# Reading a nanobody interface, substitution by substitution

The target was a DM2 domain-containing protein from a candidate division WOR-3 bacterium, possibly just one domain of it: MPRGQALMNRTVKLTEAMQPVFGPGKTIKVRDINKKLWAYIKKHKLMSGEGPLMKRTIKLTPELQALMGKKVSVKVGEMMKLLWKYINANKLF

The starting nanobody was: QVQLQESGGGLVQAGGSLRLSCAASGTDFIIFLMGWYRQAPGKEREFVAAILDEGFTSYADSVKGRFTISRDNAKNTVYLQMNSLKPEDTAVYYCAVYRLLAARARLERYWGQGTQVTVSS

In silico complex, binder last:
């Protein structure tokens, strides 16, 4: 098995602000973060734009704004960076 | 670091099919987007297809309906099923991944070495 799976089994602590997106509980595995985030985006139809996925934008709900900052929308890559900035700033990983 | 291993290229007659694979391996990384680009001689590298989690995909207009991208997260592997191949699909196909460096909250794009696809008329 690739050693990258060891990182995917590590956990991230969940704040209350994260629970509407990532589900109830105190922790989540790294591998489930992407799955839960993109499931939330799909459920709420937050992606817009055409062409390559990295050039598309994500509308920030109030729940996402609590994690990512008060912006109407961000590009896919920026959303990923902002999520992990939040995680690191709050010492959740 | 991320290591990308591509396979599945080759020579095929027009109308035929090929399936490309690209396995990503390494430590200390989170891959969130995987995809394929291609470069024909004398042309710029161009986007072919990309996939995120939960079924989000995108395709270049020139391959829609003929190519299908999929991923197996347990294997960190992306696939490109290429059907109804045309001579204009002839190119070196490159696997690309975006990884997130969790501790630094940074994105990095990695390229494979490429696999040649040649479609004869």
């Amino acid at each position: 098995m690739p050693r990258g799976q060891a990182l995917m089994n590590r956990t991230v602590k969940l704040t209350e602000a994260m629970q509407p997106v990532f589900g109830p509980g105190k922790t989540i595995k790294v591998r489930d973060i992407n799955k839960k985030l993109w499931a939330y985006i799909k459920k709420h139809k937050l992606m817009s734009g055409e062409g390559p996925l990295m050039k598309r934008t994500i509308k920030l709900t109030p729940e996402l704004q609590a994690l990512m900052g008060k912006k109407v929308s961000v590009k896919v890559g920026e959303m990923m960076k902002l999520l992990w900035k939040y995680i690191n700033a709050n010492k959740l990983f | 670091q991320v290591q990308l291993q591509e396979s599945g290229g080759g020579l095929v007659q027009a109308g035929g099919s090929l399936r490309l694979s690209c396995a990503a391996s390494g430590t200390d990384f989170i891959i969130f987007l995987m995809g394929w680009y291609r470069q024909a001689p004398g042309k710029e590298r161009e986007f072919v297809a990309a996939i995120l989690d939960e079924g989000f995909t995108s395709y270049a207009d020139s391959v829609k309906g003929r190519f299908t991208i999929s991923r197996d997260n347990a294997k960190n592997t992306v696939y490109l099923q290429m059907n109804s191949l045309k001579p204009e699909d002839t190119a070196v196909y490159y696997c690309a991944v975006y990884r997130l460096l969790a501790a630094r909250a940074r994105l990095e794009r990695y390229w494979g070495q490429g696999t040649q696809v040649t479609v004869s008329s």

Numbering is sequential along each chain and follows no antibody scheme. Every structure and binding effect described here was computed, not measured.

The site was largely helical. The binder's CDR1 loop reached target L7, M54 and M80, CDR2 lay against target W38, K42 and L53, and CDR3 met target W84 and N88. Each variant was built on the current lead, initially the starting nanobody, and compared with it. Substitutions carried forward only when a variant became the lead.

## Variant 1

L33D+I51T was predicted to bind more weakly. Binder L33 had rested against target L53 and M54, but aspartate kept only M54. Position 51 grazed target L53 either way. Placing a charge against this hydrophobic patch was the likelier cost.

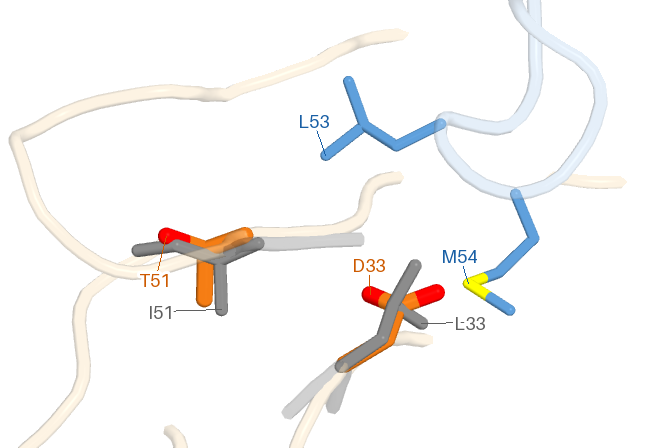
L33D+I51T beside target L53 and M54, with old side chains gray, new ones orange and target residues blue. In every panel, a dashed line is a polar contact in that particular model; the text follows the consensus of the predictions, so the two can differ.

## Variant 2

T27N+L33F+F56S+L100F gave a large predicted loss. The binder's F56 ring had nestled among target W38, I41, K42 and M47, a space serine could not fill. Binder N27 also loosened from target R3 and binder F33 lost target L53, while position 100 kept its partners.

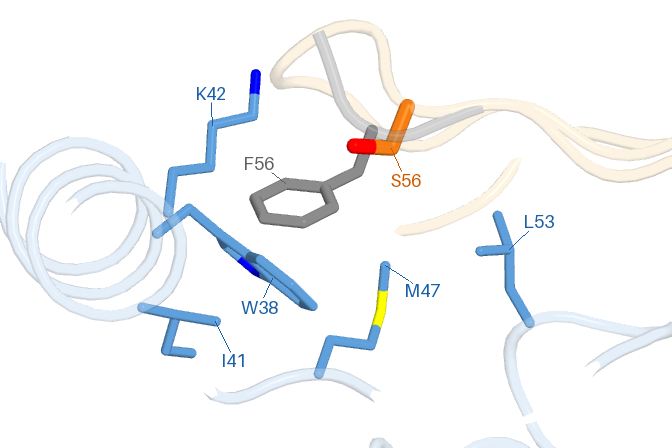
F56S among target W38, I41, K42 and M47.

## Variant 3

F29I+S58R left predicted binding about unchanged. Position 29 gave up only glancing contacts. At position 58, arginine moved a hydrogen bond from the backbone of target L53 to G51 and added packing, perhaps offset by repulsion from target R56.

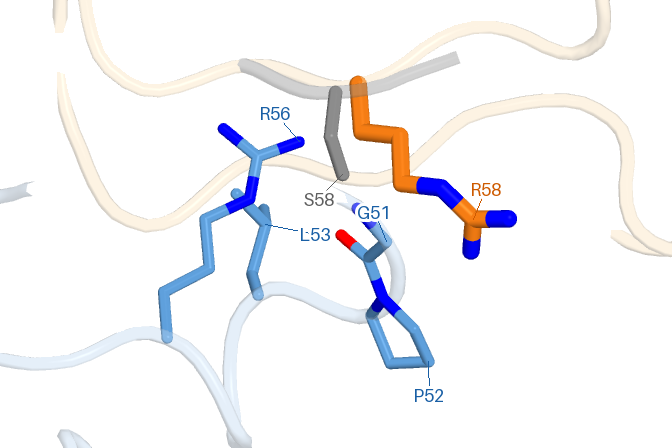
S58R near target G51, P52, L53 and R56.

## Variant 4

L52Q+F56Y was predicted to bind much more weakly. Glutamine kept target W38 but lost L53, while tyrosine traded target I41 and K42 for L53. Both added polar groups, which may have been costly to bury here.

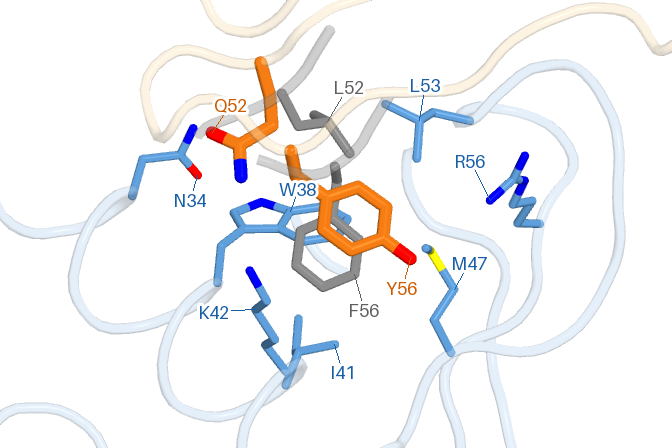
L52Q+F56Y with target W38, I41, K42 and L53.

## Variant 5

F29L+R106T brought a predicted gain and became the current lead. Leucine skimmed target G4, L7 and M8 as phenylalanine had, and threonine brushed target K81 where arginine had no steady partner. These contacts explained little. The benefit may have been indirect, since binder D28 now met target L7 and binder F32 met target W38.

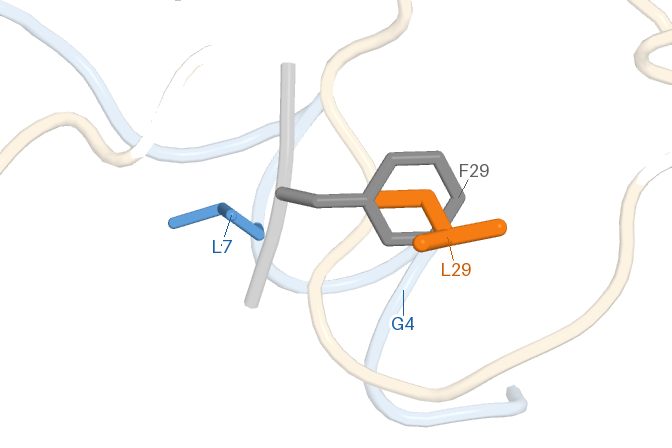
F29L beside target G4 and L7.

## Variant 6

L52R+E54V+S58H+L100D produced a large predicted loss. The complex could not be modelled reliably, leaving the new contacts unknown. Two leucines that had covered target W38, L53 and W84 became charged, a plausible cause.

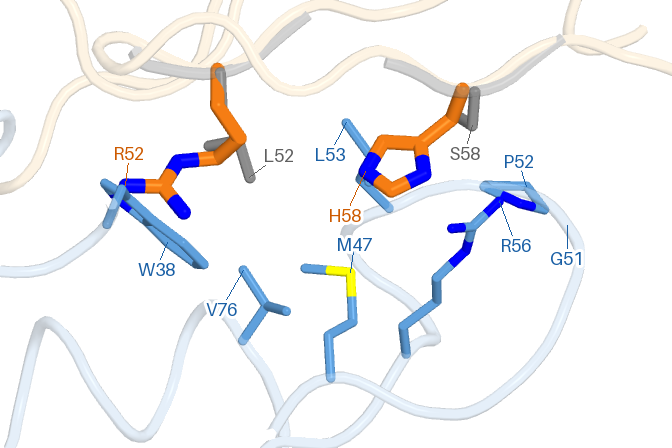
L52R+S58H, overlaid on the earlier design's pose, near target W38, L53 and R56.

## Variant 7

With D28E+I30Y+F32G+T106R, predicted binding was far weaker. Binder I30 had contacted target L7, M8 and V30, and binder F32 had spanned target W38, M54, V76 and M80. That packing vanished. Tyrosine's backbone hydrogen bond to target N34 and glutamate's salt bridge to target R3 apparently could not compensate.

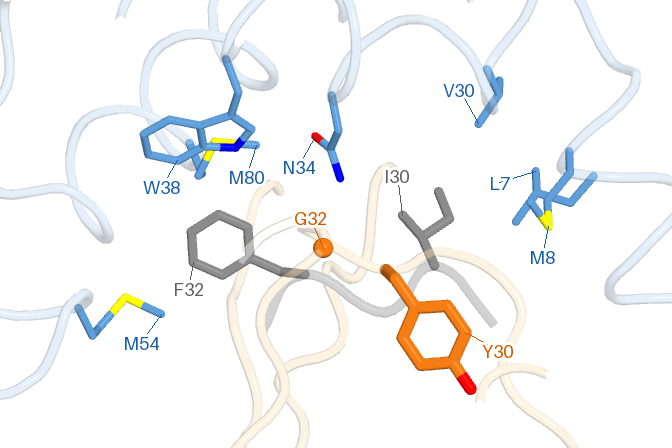
I30Y+F32G amid target L7, V30, N34, W38 and M80.

## Variant 8

D28L+F56N was predicted to bind much more weakly. Position 28 shifted from target L7 to M1. Asparagine only grazed target W38 and L53, suggesting that a small polar side chain could not replace the ring's broad surface.

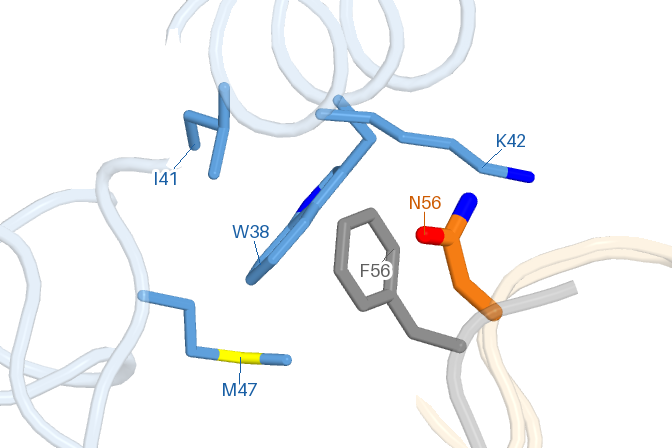
F56N facing target W38, I41, K42 and M47.

## Variant 9

D28Q+L52H led to a large predicted loss. Both positions kept their partners, but binder F56 lost target W38 and I41. Histidine may have displaced that nearby ring: a substitution can preserve its own contacts while disturbing a neighbour's.

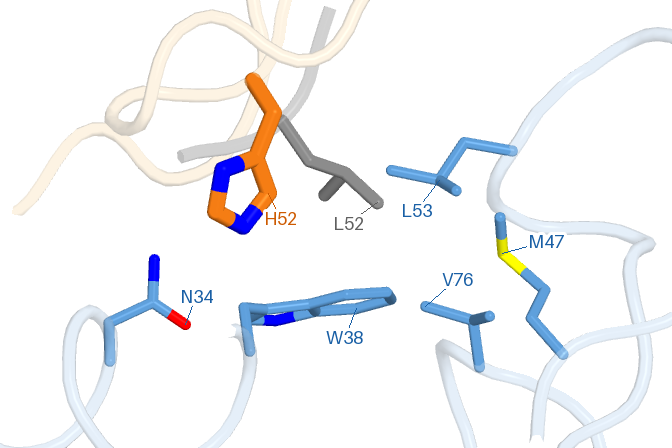
L52H beside target W38 and L53.

## Variant 10

L29F+D53S came out as a predicted loss. The restored phenylalanine leaned on target G4, serine drew back from target W38, and the backbone of binder E54 lost its hydrogen bond to target K42. Neither substitution could be singled out.

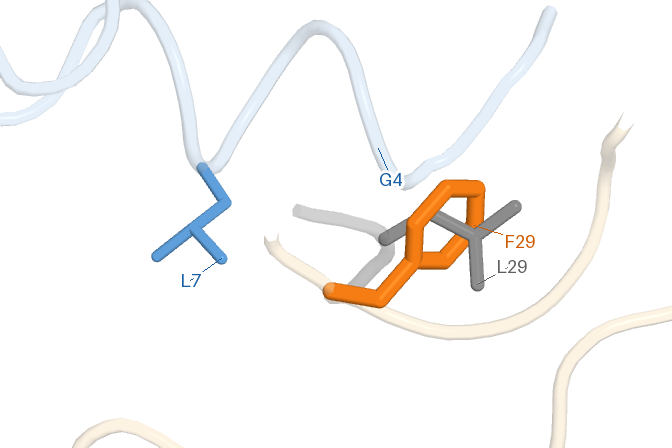
L29F next to target G4 and L7.

## Variant 11

Y98F+L100H was predicted to bind more weakly. Position 98 stayed on target M54. Histidine retained leucine's contact with target W84 and added a hydrogen bond, but binder A103 lost its backbone bond to target N88. The new bond may not have repaid the cost of removing water from histidine.

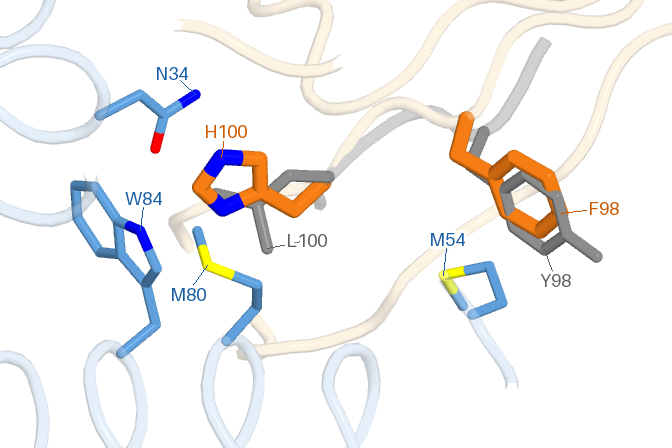
Y98F+L100H near target M54, M80 and W84.

## Variant 12

For I30V+L52E, the predicted loss was large. Valine preserved the contacts with target L7, M8 and V30, making glutamate the stronger suspect. It hydrogen-bonded to target W38 but lost L53, leaving a charge in hydrophobic surroundings.

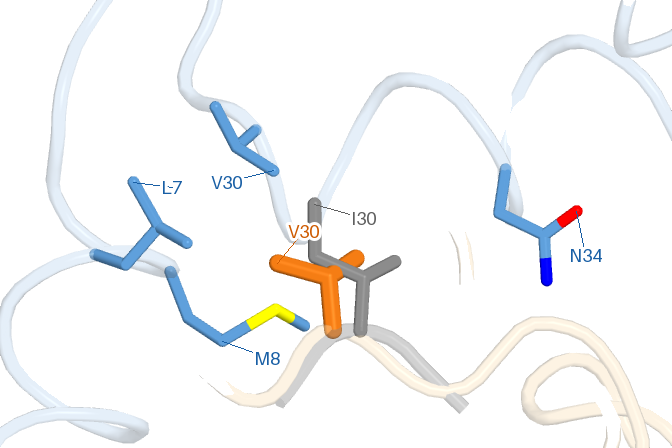
I30V against target L7, M8 and V30.

## Variant 13

L29F+F56D was predicted to bind far more weakly. Position 29 remained peripheral. Aspartate formed a salt bridge with target K42 but gave up the ring's packing against target W38, I41, K42 and M47, apparently a poor exchange.

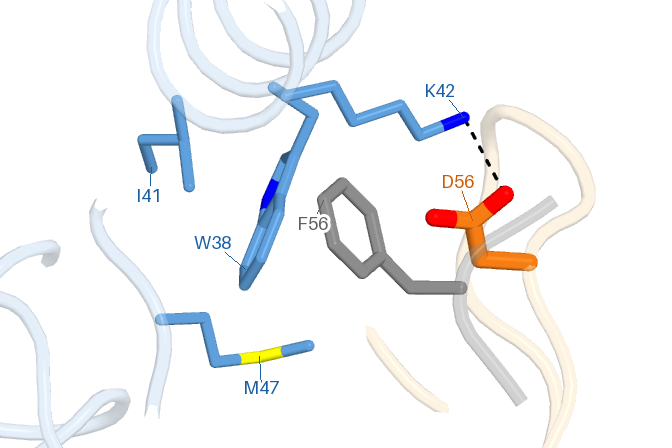
F56D among target W38, I41, K42 and M47.

## Variant 14

G55D+A102P was predicted to bind more tightly and became the current lead. Where glycine had no steady contact, aspartate formed a salt bridge with target K42, this time with binder F56 intact. Proline kept alanine's contact with target W84 and backbone bond to target N88, while also reaching target L7 and F93. Either or both could have contributed.

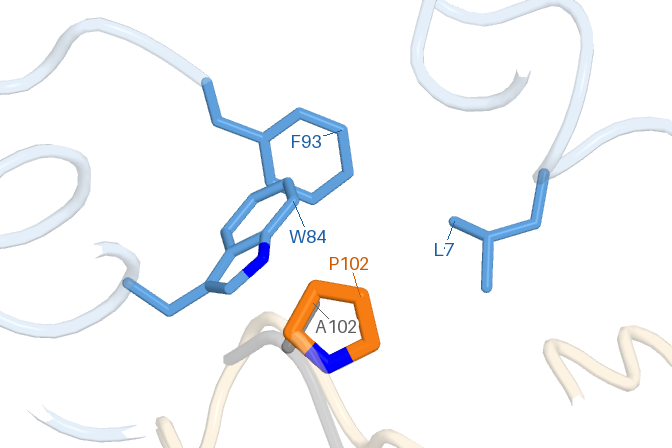
A102P with target L7, W84 and F93.

## Variant 15

F56H+T106Y made little predicted difference. Histidine lost target K42 but held W38 and M47, and tyrosine merely brushed target K81, as threonine had. A compact, flat ring seemed sufficient at position 56, at least beside binder D55.

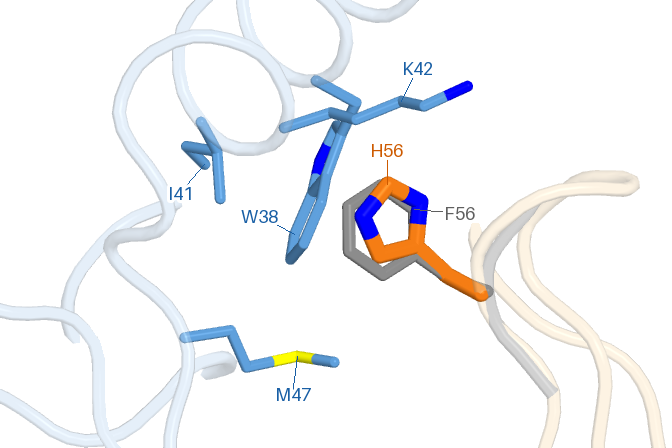
F56H beside target W38, K42 and M47.

## Variant 16

L33I+L52I+D53S+Y98D yielded a predicted gain and became the current lead. Position 33 kept target L53 and M54, while position 52 held target W38 and regained L53, which had slipped away. Serine shed a faint contact with target W38, and aspartate stayed against target M54. Binder S58 exchanged its hydrogen bond to target L53 for one to target R56. Isoleucine's branching may have fitted better, though no substitution was isolated.

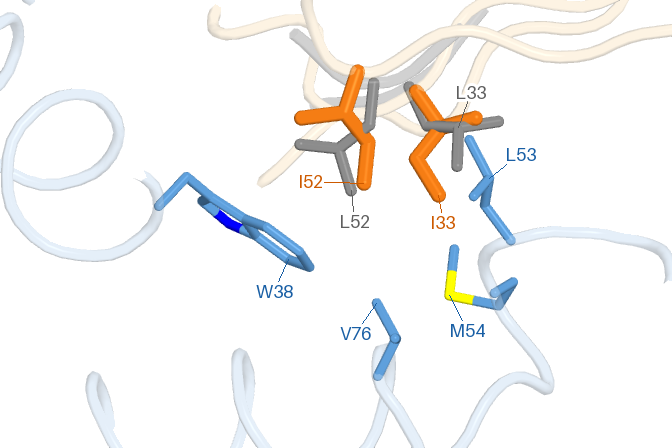
L33I+L52I around target W38, L53 and M54.

## Variant 17

F32I+I51V+I52E+L100I was predicted to bind more weakly. Position 32 lost target W38 and V76 while gaining M54, and glutamate lost target L53. Position 51 stayed marginal. Added contacts from binder I100 to target M80 and K81 seemingly fell short of compensating.

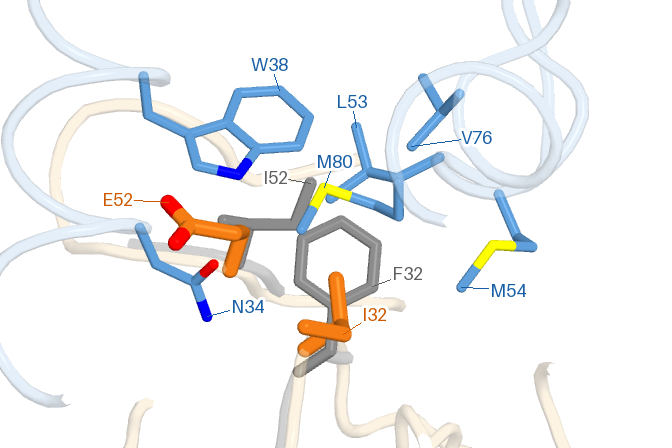
F32I+I52E near target W38, L53, V76 and M80.

## Variant 18

I33F+T106Q resulted in a predicted loss. Phenylalanine kept target M54 but lost L53, and binder S58 swapped its hydrogen bonds to target G51 and R56 for one to target L53. With position 106 still just skimming target K81, excess bulk at 33 was the likelier cause.

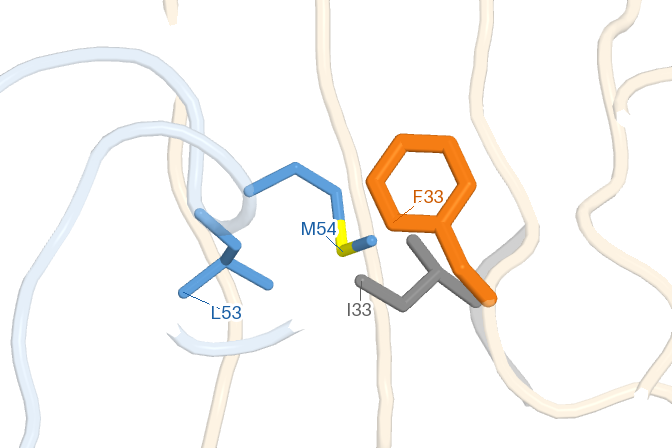
I33F against target L53 and M54.

## Variant 19

G26N+I51L was predicted to bind much more weakly. Position 26 lost a faint contact with target Q5, position 51 still grazed target L53, and binder I30 lost target M8. These modest changes did not explain so large an effect.

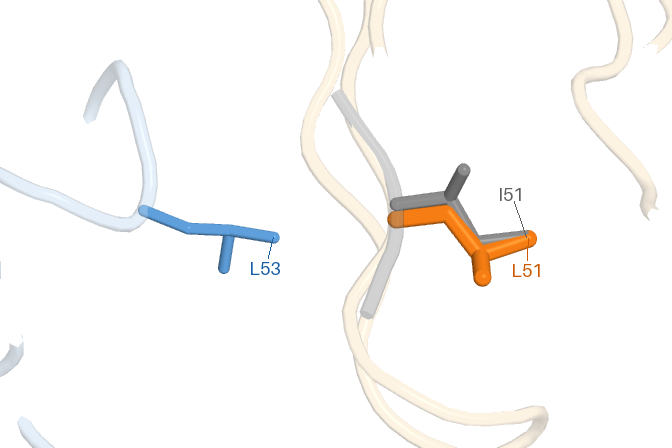
I51L beside target L53.

## The final design

Variant 16 was the best overall, predicted to bind far more tightly than the starting nanobody. It carried F29L+L33I+L52I+D53S+G55D+Y98D+A102P+R106T.

Its sequence was: QVQLQESGGGLVQAGGSLRLSCAASGTDLIIFIMGWYRQAPGKEREFVAAIISEDFTSYADSVKGRFTISRDNAKNTVYLQMNSLKPEDTAVYYCAVDRLLPARATLERYWGQGTQVTVSS

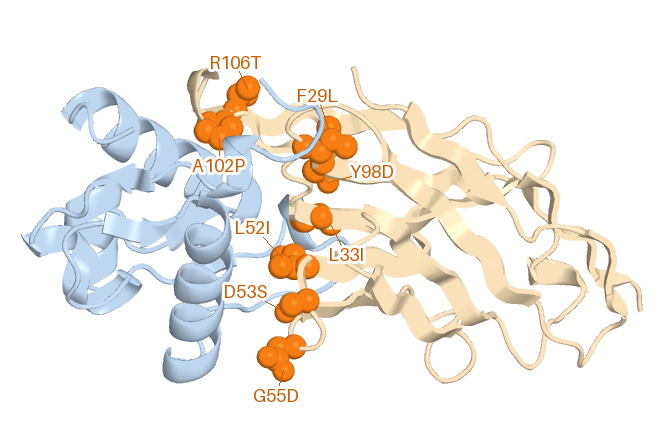
The final complex, with the target pale blue, the binder pale orange and side chains that differ from the start as orange spheres.

## What this target wants

Because substitutions always came in groups, preferences at single positions are inferences. The predictions favored a hydrophobic centre: binder I30 against target L7 and M8, binder F32 across target W38, V76 and M80, and branched aliphatic side chains at binder 33 and 52 around target L53. At binder 56 they favored phenylalanine against target W38 and M47, with histidine tolerated. Binder L100 and P102 covered target W84.

Around that centre, the favored polar contacts supplemented the packing: binder D55 paired with target K42, binder S58 bonded to target G51 and R56, and the CDR3 backbone bonded to target N88.

The predictions argued against polar or charged residues at binder 52 and 100, aspartate or phenylalanine at 33, and removal of the ring at 32. At 56, small polar residues and even tyrosine accompanied large predicted losses.